Student: The target is the HTH-type transcriptional activator HxlR, from Bacillota: MTDKEKCELTIETTDGEVCPVRTTQKIFEGKWKLIILYYLSLKSTRFNELQKLIPNISHGVLSLQLKELEKTHMINRKVYNEIPPKVEYSLSETGEKFLPVMNILTDFGKEYIKTHNVKFIKSE

The starting design is an antibody Fv: VH: QVQLQQPGADLVRPGVSVKLSCKASGYKFTISAINWVKQRPGQGLEWIGMIYIGDDEIRLSQKFKDKATLTVDKSSSTAYMQLSSPTSEDSAVYYCARNLGAADYLDYWGQGTLVTVSA VL: DIVLTQSPASLTVSLGQRATISCRASKSLTNDDQNYLEWYQQKPGQPPKLLIYRGDKLRSGIPARFSGSGSRTDFTLTINPVEADDVATYYCQQDSGSTVTFGGGTKLEIK

Predicted starting complex, target first:
Amino acid sequence: MTDKEKCELTIETTDGEVCPVRTTQKIFEGKWKLIILYYLSLKSTRFNELQKLIPNISHGVLSLQLKELEKTHMINRKVYNEIPPKVEYSLSETGEKFLPVMNILTDFGKEYIKTHNVKFIKSE
Amino acid sequence: QVQLQQPGADLVRPGVSVKLSCKASGYKFTISAINWVKQRPGQGLEWIGMIYIGDDEIRLSQKFKDKATLTVDKSSSTAYMQLSSPTSEDSAVYYCARNLGAADYLDYWGQGTLVTVSA
Amino acid sequence: DIVLTQSPASLTVSLGQRATISCRASKSLTNDDQNYLEWYQQKPGQPPKLLIYRGDKLRSGIPARFSGSGSRTDFTLTINPVEADDVATYYCQQDSGSTVTFGGGTKLEIK
């Protein structure tokens, strides 16, 4: 079955989404997942540090985005058995395999910003 | 593909510090930690410590705090472990192995360096 | 440090039988419903190879006849059926805290 044919299916399978494009779309669903993955591509990062790196994200929204990324196997989470609990996030092996795609997305974004004369708006 | 390259052997005089190298390739070095693991002939695995490449954070086993020093050269994607004041007890194979930050399971290993401390 | 005690130290099985290897931890390795316990295979002259992570998750490329189970302080690696290529030493590892420790190893041999 071709990728086009898989993406034309309207019937859910017992094994989940078979369309490669919709699968990718679901993995990055939401406002923040690509930027979270970008920062985790630099190093493993604690929850509070991620929140500081991403302006205007609430604690609850960041927590939800991270849970969804973990569910799609893009990131690892470690909760240290200490008081207070330390929580760290990093790319998983699947997330690591996505890095070349992240680089292509970044290059496209740079060209788009240049071509359409997009101006930065400081949010802080 | 992910590779961790280690020299196959190093012959060391007692008391003369030795610096072992582990060159990473095939992935983005800074998302990982590099771990060092000791194995004496016919014996089990001992974790020495790890260095998180992205922020240079070091964790060492208590047993090795005064024996091993972990460093990294990010520009060459190379991690180092220095053994101070080697004795015959330090004769072993030393592996480097990586983990991806918040998951300290070791998914890729070097082939190991056999360190022999001559009398 | 968390001590990992593997049993047995060695075992001998016939081809096609089940091999069961135990790892007991001095402290619980379960936190937030995750098990911070790994299994490695090491053949002579080779580095260890990761088989199972987070207690029961099979690494990509590892045959499904390897499985992990357990929680808290008691973990098991099961090889079923045992094949000739499985002659090796098996180690458990924990990563529940800031330091890593290994079990003493279990040597698997075939009759």

Where does it sit?

Tutor: On the strands spanning Asn76 to Val79 and Glu88 to Leu91, the adjoining loops, and helical residues including Ser41, Glu93, Glu96 and Leu99. The structures and the effects of every mutation are computed, not measured. Antibody residues carry VH or VL and are numbered sequentially along each chain; unprefixed residues are the target's.

Student: Does the VH L100Y/L106F variant outperform the starting design at binding?

Tutor: No, it is predicted to underperform badly. Originally, VH Leu100 in CDR-H3 rests against Ser92 and Glu96 and hydrogen-bonds to Ser90 through its backbone, while VH Leu106 has no stable target contact. The variant cannot be placed reliably. The rings may crowd the interface or distort the loop, but neither mutation can be blamed alone.

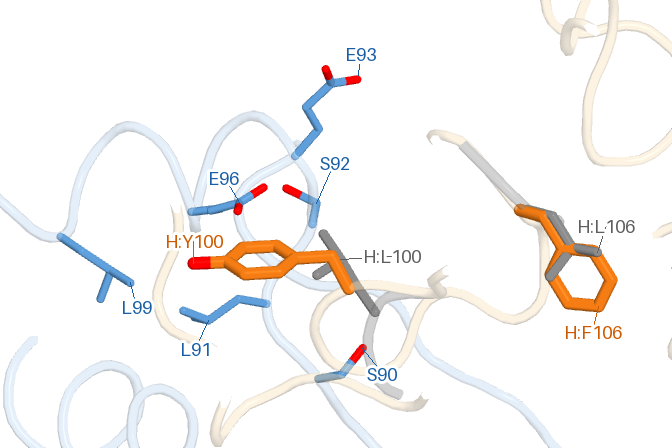
VH L100Y/L106F laid onto the starting pose near Ser90, Ser92 and Glu96, with old side chains gray, new ones orange and target residues blue. Throughout, dashed lines are the polar contacts of just the one model drawn; the description keeps to bonds found in a majority of the models.

Student: True or false: VH R98E with VL Q34V changes binding very little.

Tutor: False; predicted binding deteriorates sharply, leaving no trustworthy pose. In the starting design, VH Arg98 forms a salt bridge with Glu96, and VL Gln34 hydrogen-bonds to Glu70. Glutamate would probably repel Glu96, and valine's side chain cannot hydrogen-bond, so either could contribute.

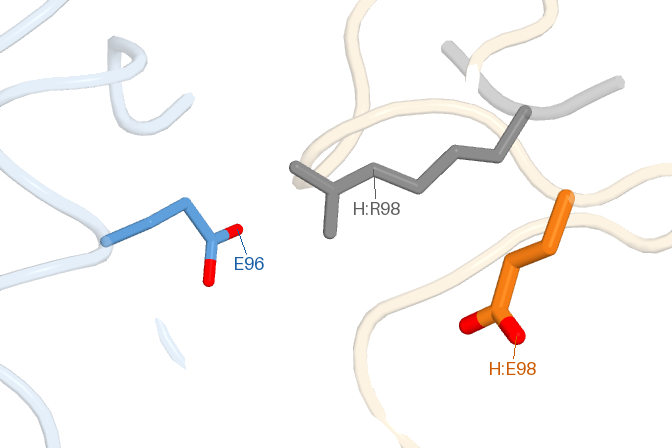
VH R98E beside target Glu96.

Student: I need a binder at least as good as the start. Does VH G54T/G101Q clear that bar?

Tutor: No, it is expected to fall far short. VH Gly54 only grazes Lys43, and VH Gly101 grazes Ser44 and Ser90. With both replaced, the antibody's placement becomes uncertain. Those faint contacts explain little, though one of the loops may need glycine's flexibility or small size.

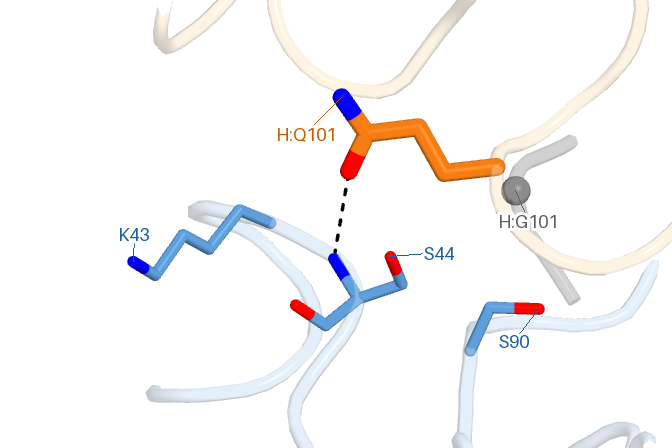
VH G101Q with target Lys43, Ser44 and Ser90.

Student: Is VH I31R bad news for binding?

Tutor: Yes, modelled binding suffers severely. VH Ile31 in CDR-H1 nestles against Ser41 and Glu96, whereas arginine yields no convincing complex. A nearby glutamate might seem to invite a positive charge, but this spot appears to suit compact, nonpolar packing.

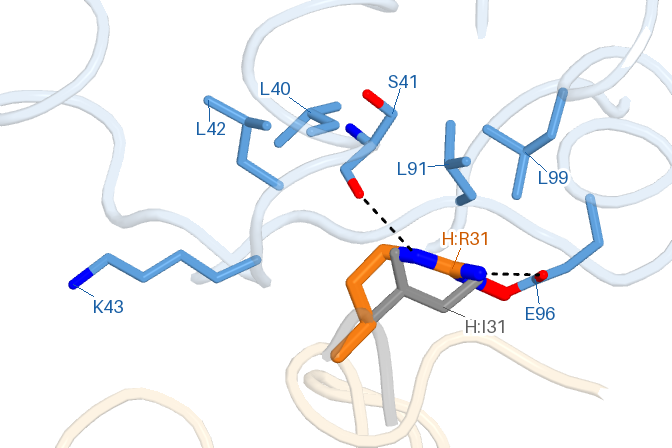
VH I31R among target residues including Ser41, Glu96 and Leu99.

Student: Is VH K28I a gain-of-affinity mutation?

Tutor: No, predicted affinity is about unchanged. VH Lys28 hydrogen-bonds to the Ser41 backbone and lies against Ser41 and Leu99. Isoleucine keeps only the Leu99 contact, suggesting that the hydrogen bond is dispensable. The starting design remains the current lead.

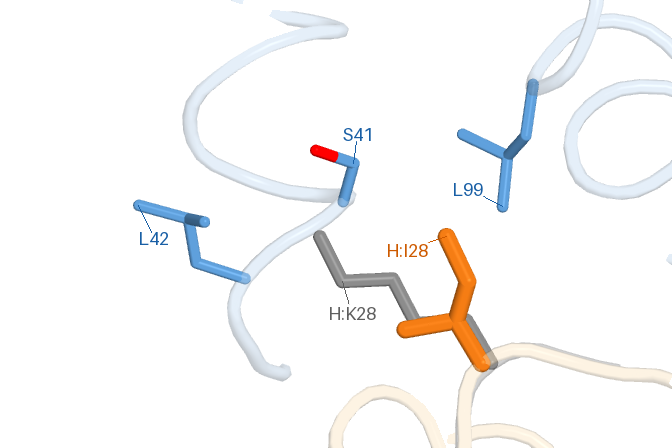
VH K28I with target Ser41, Leu42 and Leu99.

Student: Is binding better after VL D95G, or not?

Tutor: Better, yes, by the prediction, and this becomes the current lead. Both aspartate and glycine at this CDR-L3 position hydrogen-bond to Lys78 through the backbone, which requires no side chain. Elsewhere, VH Asp104 loses its salt bridge with Lys78, so the contacts don't explain the gain.

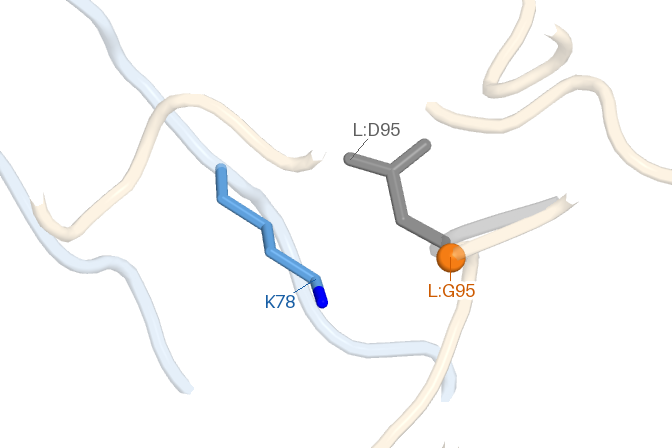
VL D95G beside target Lys78.

Student: Does VL D32E outperform the current lead?

Tutor: No, they are predicted to perform alike. VL Asp32 in CDR-L1 forms a salt bridge with Arg77 and leans on Val79. Glutamate does both too, so its extra length seems to add nothing. The aspartate stays.

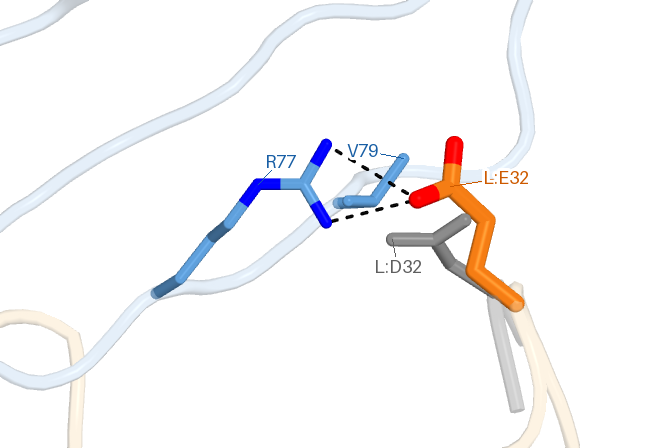
VL D32E with target Arg77 and Val79.

Student: True or false: compared with the current lead, VH L100F with VL R54G changes binding very little.

Tutor: False; computed binding deteriorates greatly, and no dependable pose emerges. The variant replaces the leucine lying against Ser92 and Glu96, and removes the VL Arg54 side chain that hydrogen-bonds to the Arg77 backbone. An aromatic at VH position 100 again accompanies a collapse, but again a second mutation could be responsible.

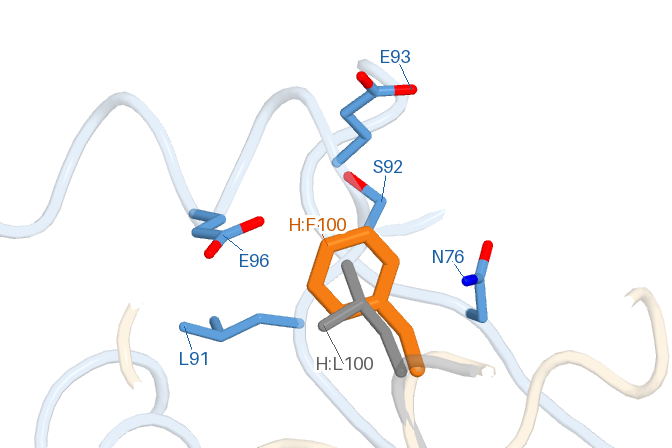
VH L100F near target Ser92, Glu93 and Glu96.

Student: Does VH Y27P at least match the current lead?

Tutor: No, it falls short in the prediction. VH Tyr27 only brushes Glu96, while proline sits against both Glu96 and Leu99. The added contact doesn't account for the loss; perhaps proline strains CDR-H1, or the tyrosine supports that loop's shape.

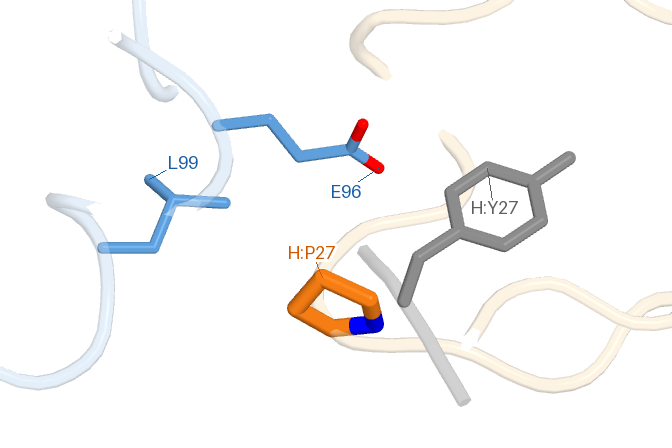
VH Y27P with target Glu96 and Leu99.

Student: Is VH Y108R bad news for binding?

Tutor: No, the predicted news is neutral. The hydrogen bond from VH Tyr108 to Glu93 becomes a salt bridge. That carboxylate seems equally well served by either partner, possibly because charged groups pay more to shed water. The lead keeps tyrosine.

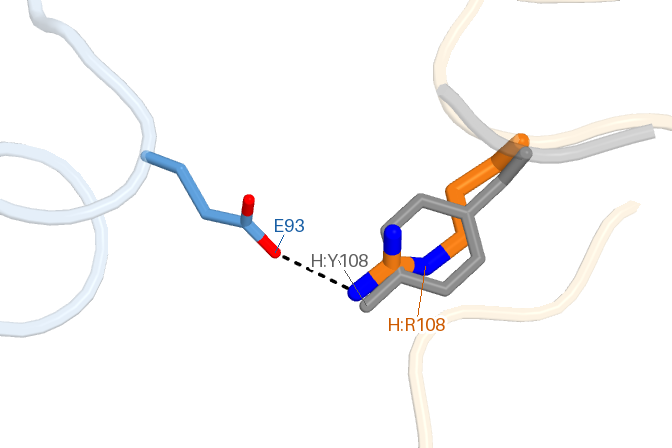
VH Y108R beside target Glu93.

Student: Is VH L100N a gain-of-affinity mutation?

Tutor: No, it reduces predicted affinity. Asparagine keeps the backbone hydrogen bond to Ser90 but trades leucine's packing against Ser92 and Glu96 for a hydrogen bond to Glu96. With this position changed alone, the inference is that aliphatic packing is worth more here than an extra polar contact.

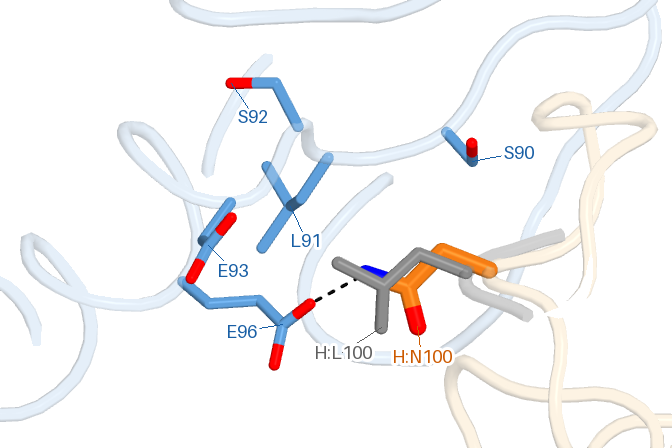
VH L100N near target Ser90, Ser92 and Glu96.

Student: Is binding better after VH Y108W, or not?

Tutor: Not better; it is modelled as worse. Tyrosine hydrogen-bonds to Glu93, whereas tryptophan hardly meets it. Since arginine is tolerated, the position probably needs a donor that can be aimed at the carboxylate, which the rigid indole may not manage.

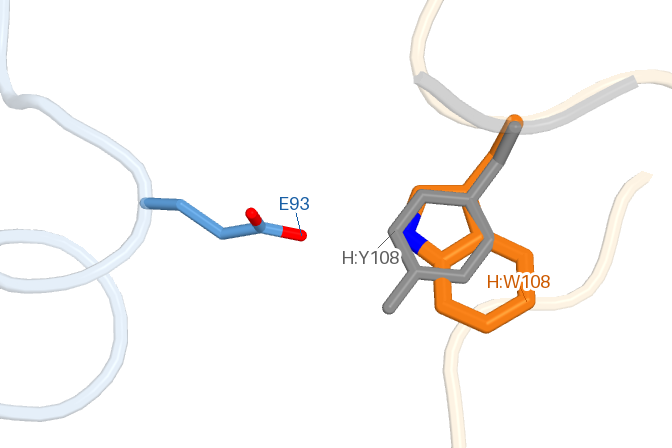
VH Y108W beside target Glu93.

Student: Does VL Y36R outperform the current lead?

Tutor: No, it is predicted to underperform. VL Tyr36 lies along Lys78 and hydrogen-bonds to the Val79 backbone. Arginine still touches Lys78 but bonds to the Arg77 backbone instead, and VL Asn31 and VL Asp32 stop packing against Val79. VH Asp104 regains its Lys78 salt bridge and VL Arg54 gains a hydrogen bond to Asn76, but these apparently cannot repay the loosened hold on Val79.

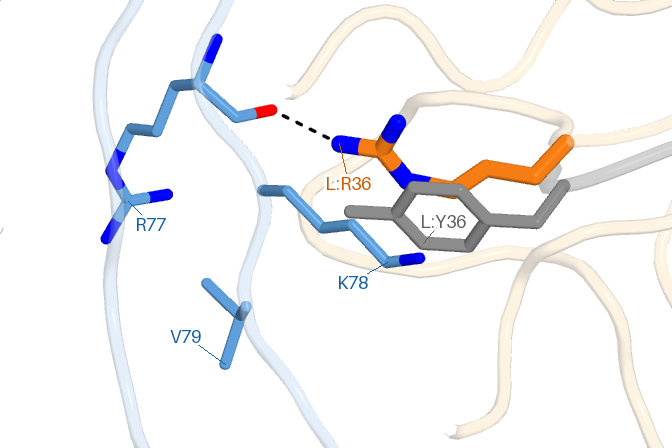
VL Y36R with target Arg77, Lys78 and Val79.

Student: True or false: VH G101K changes binding very little.

Tutor: False; predicted binding improves, and the mutation joins VL D95G in the current lead. Where glycine skims Ser44 and Ser90, lysine rests against Ser44 and forms a salt bridge with Glu88. VH Tyr52 also gains packing against Lys43 and hydrogen bonds to Ser44 and its backbone.

In exchange, the hydrogen bonds from VH Thr30 to the Leu42 backbone and from the VH Leu100 backbone to Ser90 disappear, as does VH Ala102's packing against Glu88. A long, positive side chain reaching Glu88 plausibly drives the gain. This position evidently has room, so the VH G54T/G101Q result may reflect the threonine, or glutamine's lack of charge.

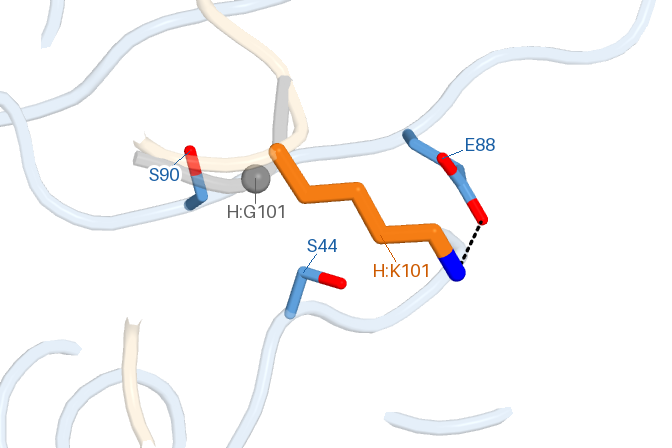
VH G101K with target Ser44, Glu88 and Ser90.

Student: I need something at least as good as that lead. Does VH S32A with VL G97I clear the bar?

Tutor: Yes, it is predicted to surpass it, and both mutations are kept. VH position 32 has no lasting target contact as serine or alanine. At VL position 97, glycine's backbone hydrogen bond to Lys78 gives way to isoleucine packing against Asn81 and Glu82. The VL Ser98 backbone gains a hydrogen bond to Glu82 and VH Arg59 a salt bridge with Glu88, while VH Tyr52 loses its bond to the Ser44 side chain. The new packing is a plausible cause, but neither mutation is tested alone.

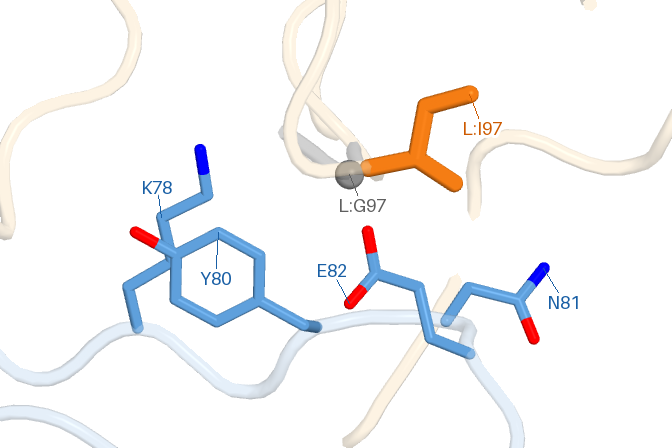
VL G97I with target Lys78, Tyr80, Asn81 and Glu82.

Student: Which design is best overall?

Tutor: The one carrying VH S32A/G101K and VL D95G/G97I. Its interface is confidently modelled, and it is predicted to bind far better than the start: VH: QVQLQQPGADLVRPGVSVKLSCKASGYKFTIAAINWVKQRPGQGLEWIGMIYIGDDEIRLSQKFKDKATLTVDKSSSTAYMQLSSPTSEDSAVYYCARNLKAADYLDYWGQGTLVTVSA VL: DIVLTQSPASLTVSLGQRATISCRASKSLTNDDQNYLEWYQQKPGQPPKLLIYRGDKLRSGIPARFSGSGSRTDFTLTINPVEADDVATYYCQQGSISTVTFGGGTKLEIK

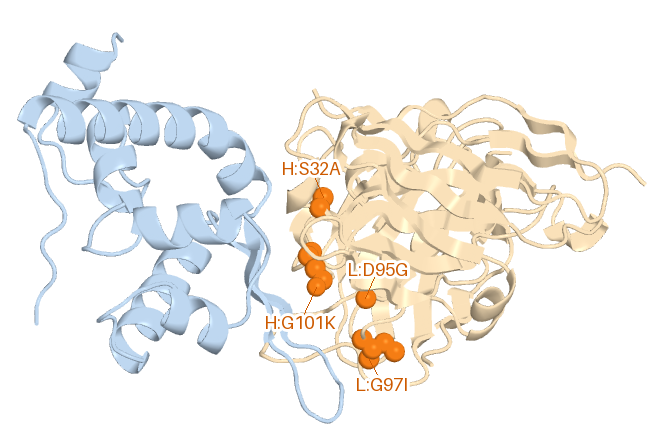
The whole final complex, with the target pale blue, the binder pale orange and side chains that differ from the start as orange spheres.

Student: So what does this target want from a binder?

Tutor: The predictions favor positive or hydrogen-bonding partners for its glutamates: VH Lys101 for Glu88, tyrosine or arginine at VH 108 for Glu93, and probably VH Arg98 for Glu96. Beside these, they favor aliphatic packing from VH Ile31 and VH Leu100. Along Arg77 to Val79, they favor VL Tyr36 and VL Gly95, with either acidic residue at VL 32. VL Ile97 against Asn81 and Glu82 is favored in combination with VH Ala32, and VH 28 accepts lysine or isoleucine.

They disfavor arginine at VH 31 or VL 36, proline at VH 27, asparagine at VH 100 and tryptophan at VH 108. Aromatics at VH 100, charge reversal at VH 98, and replacing VH Gly54 or VL Arg54 also look risky, though that evidence comes only from paired mutations.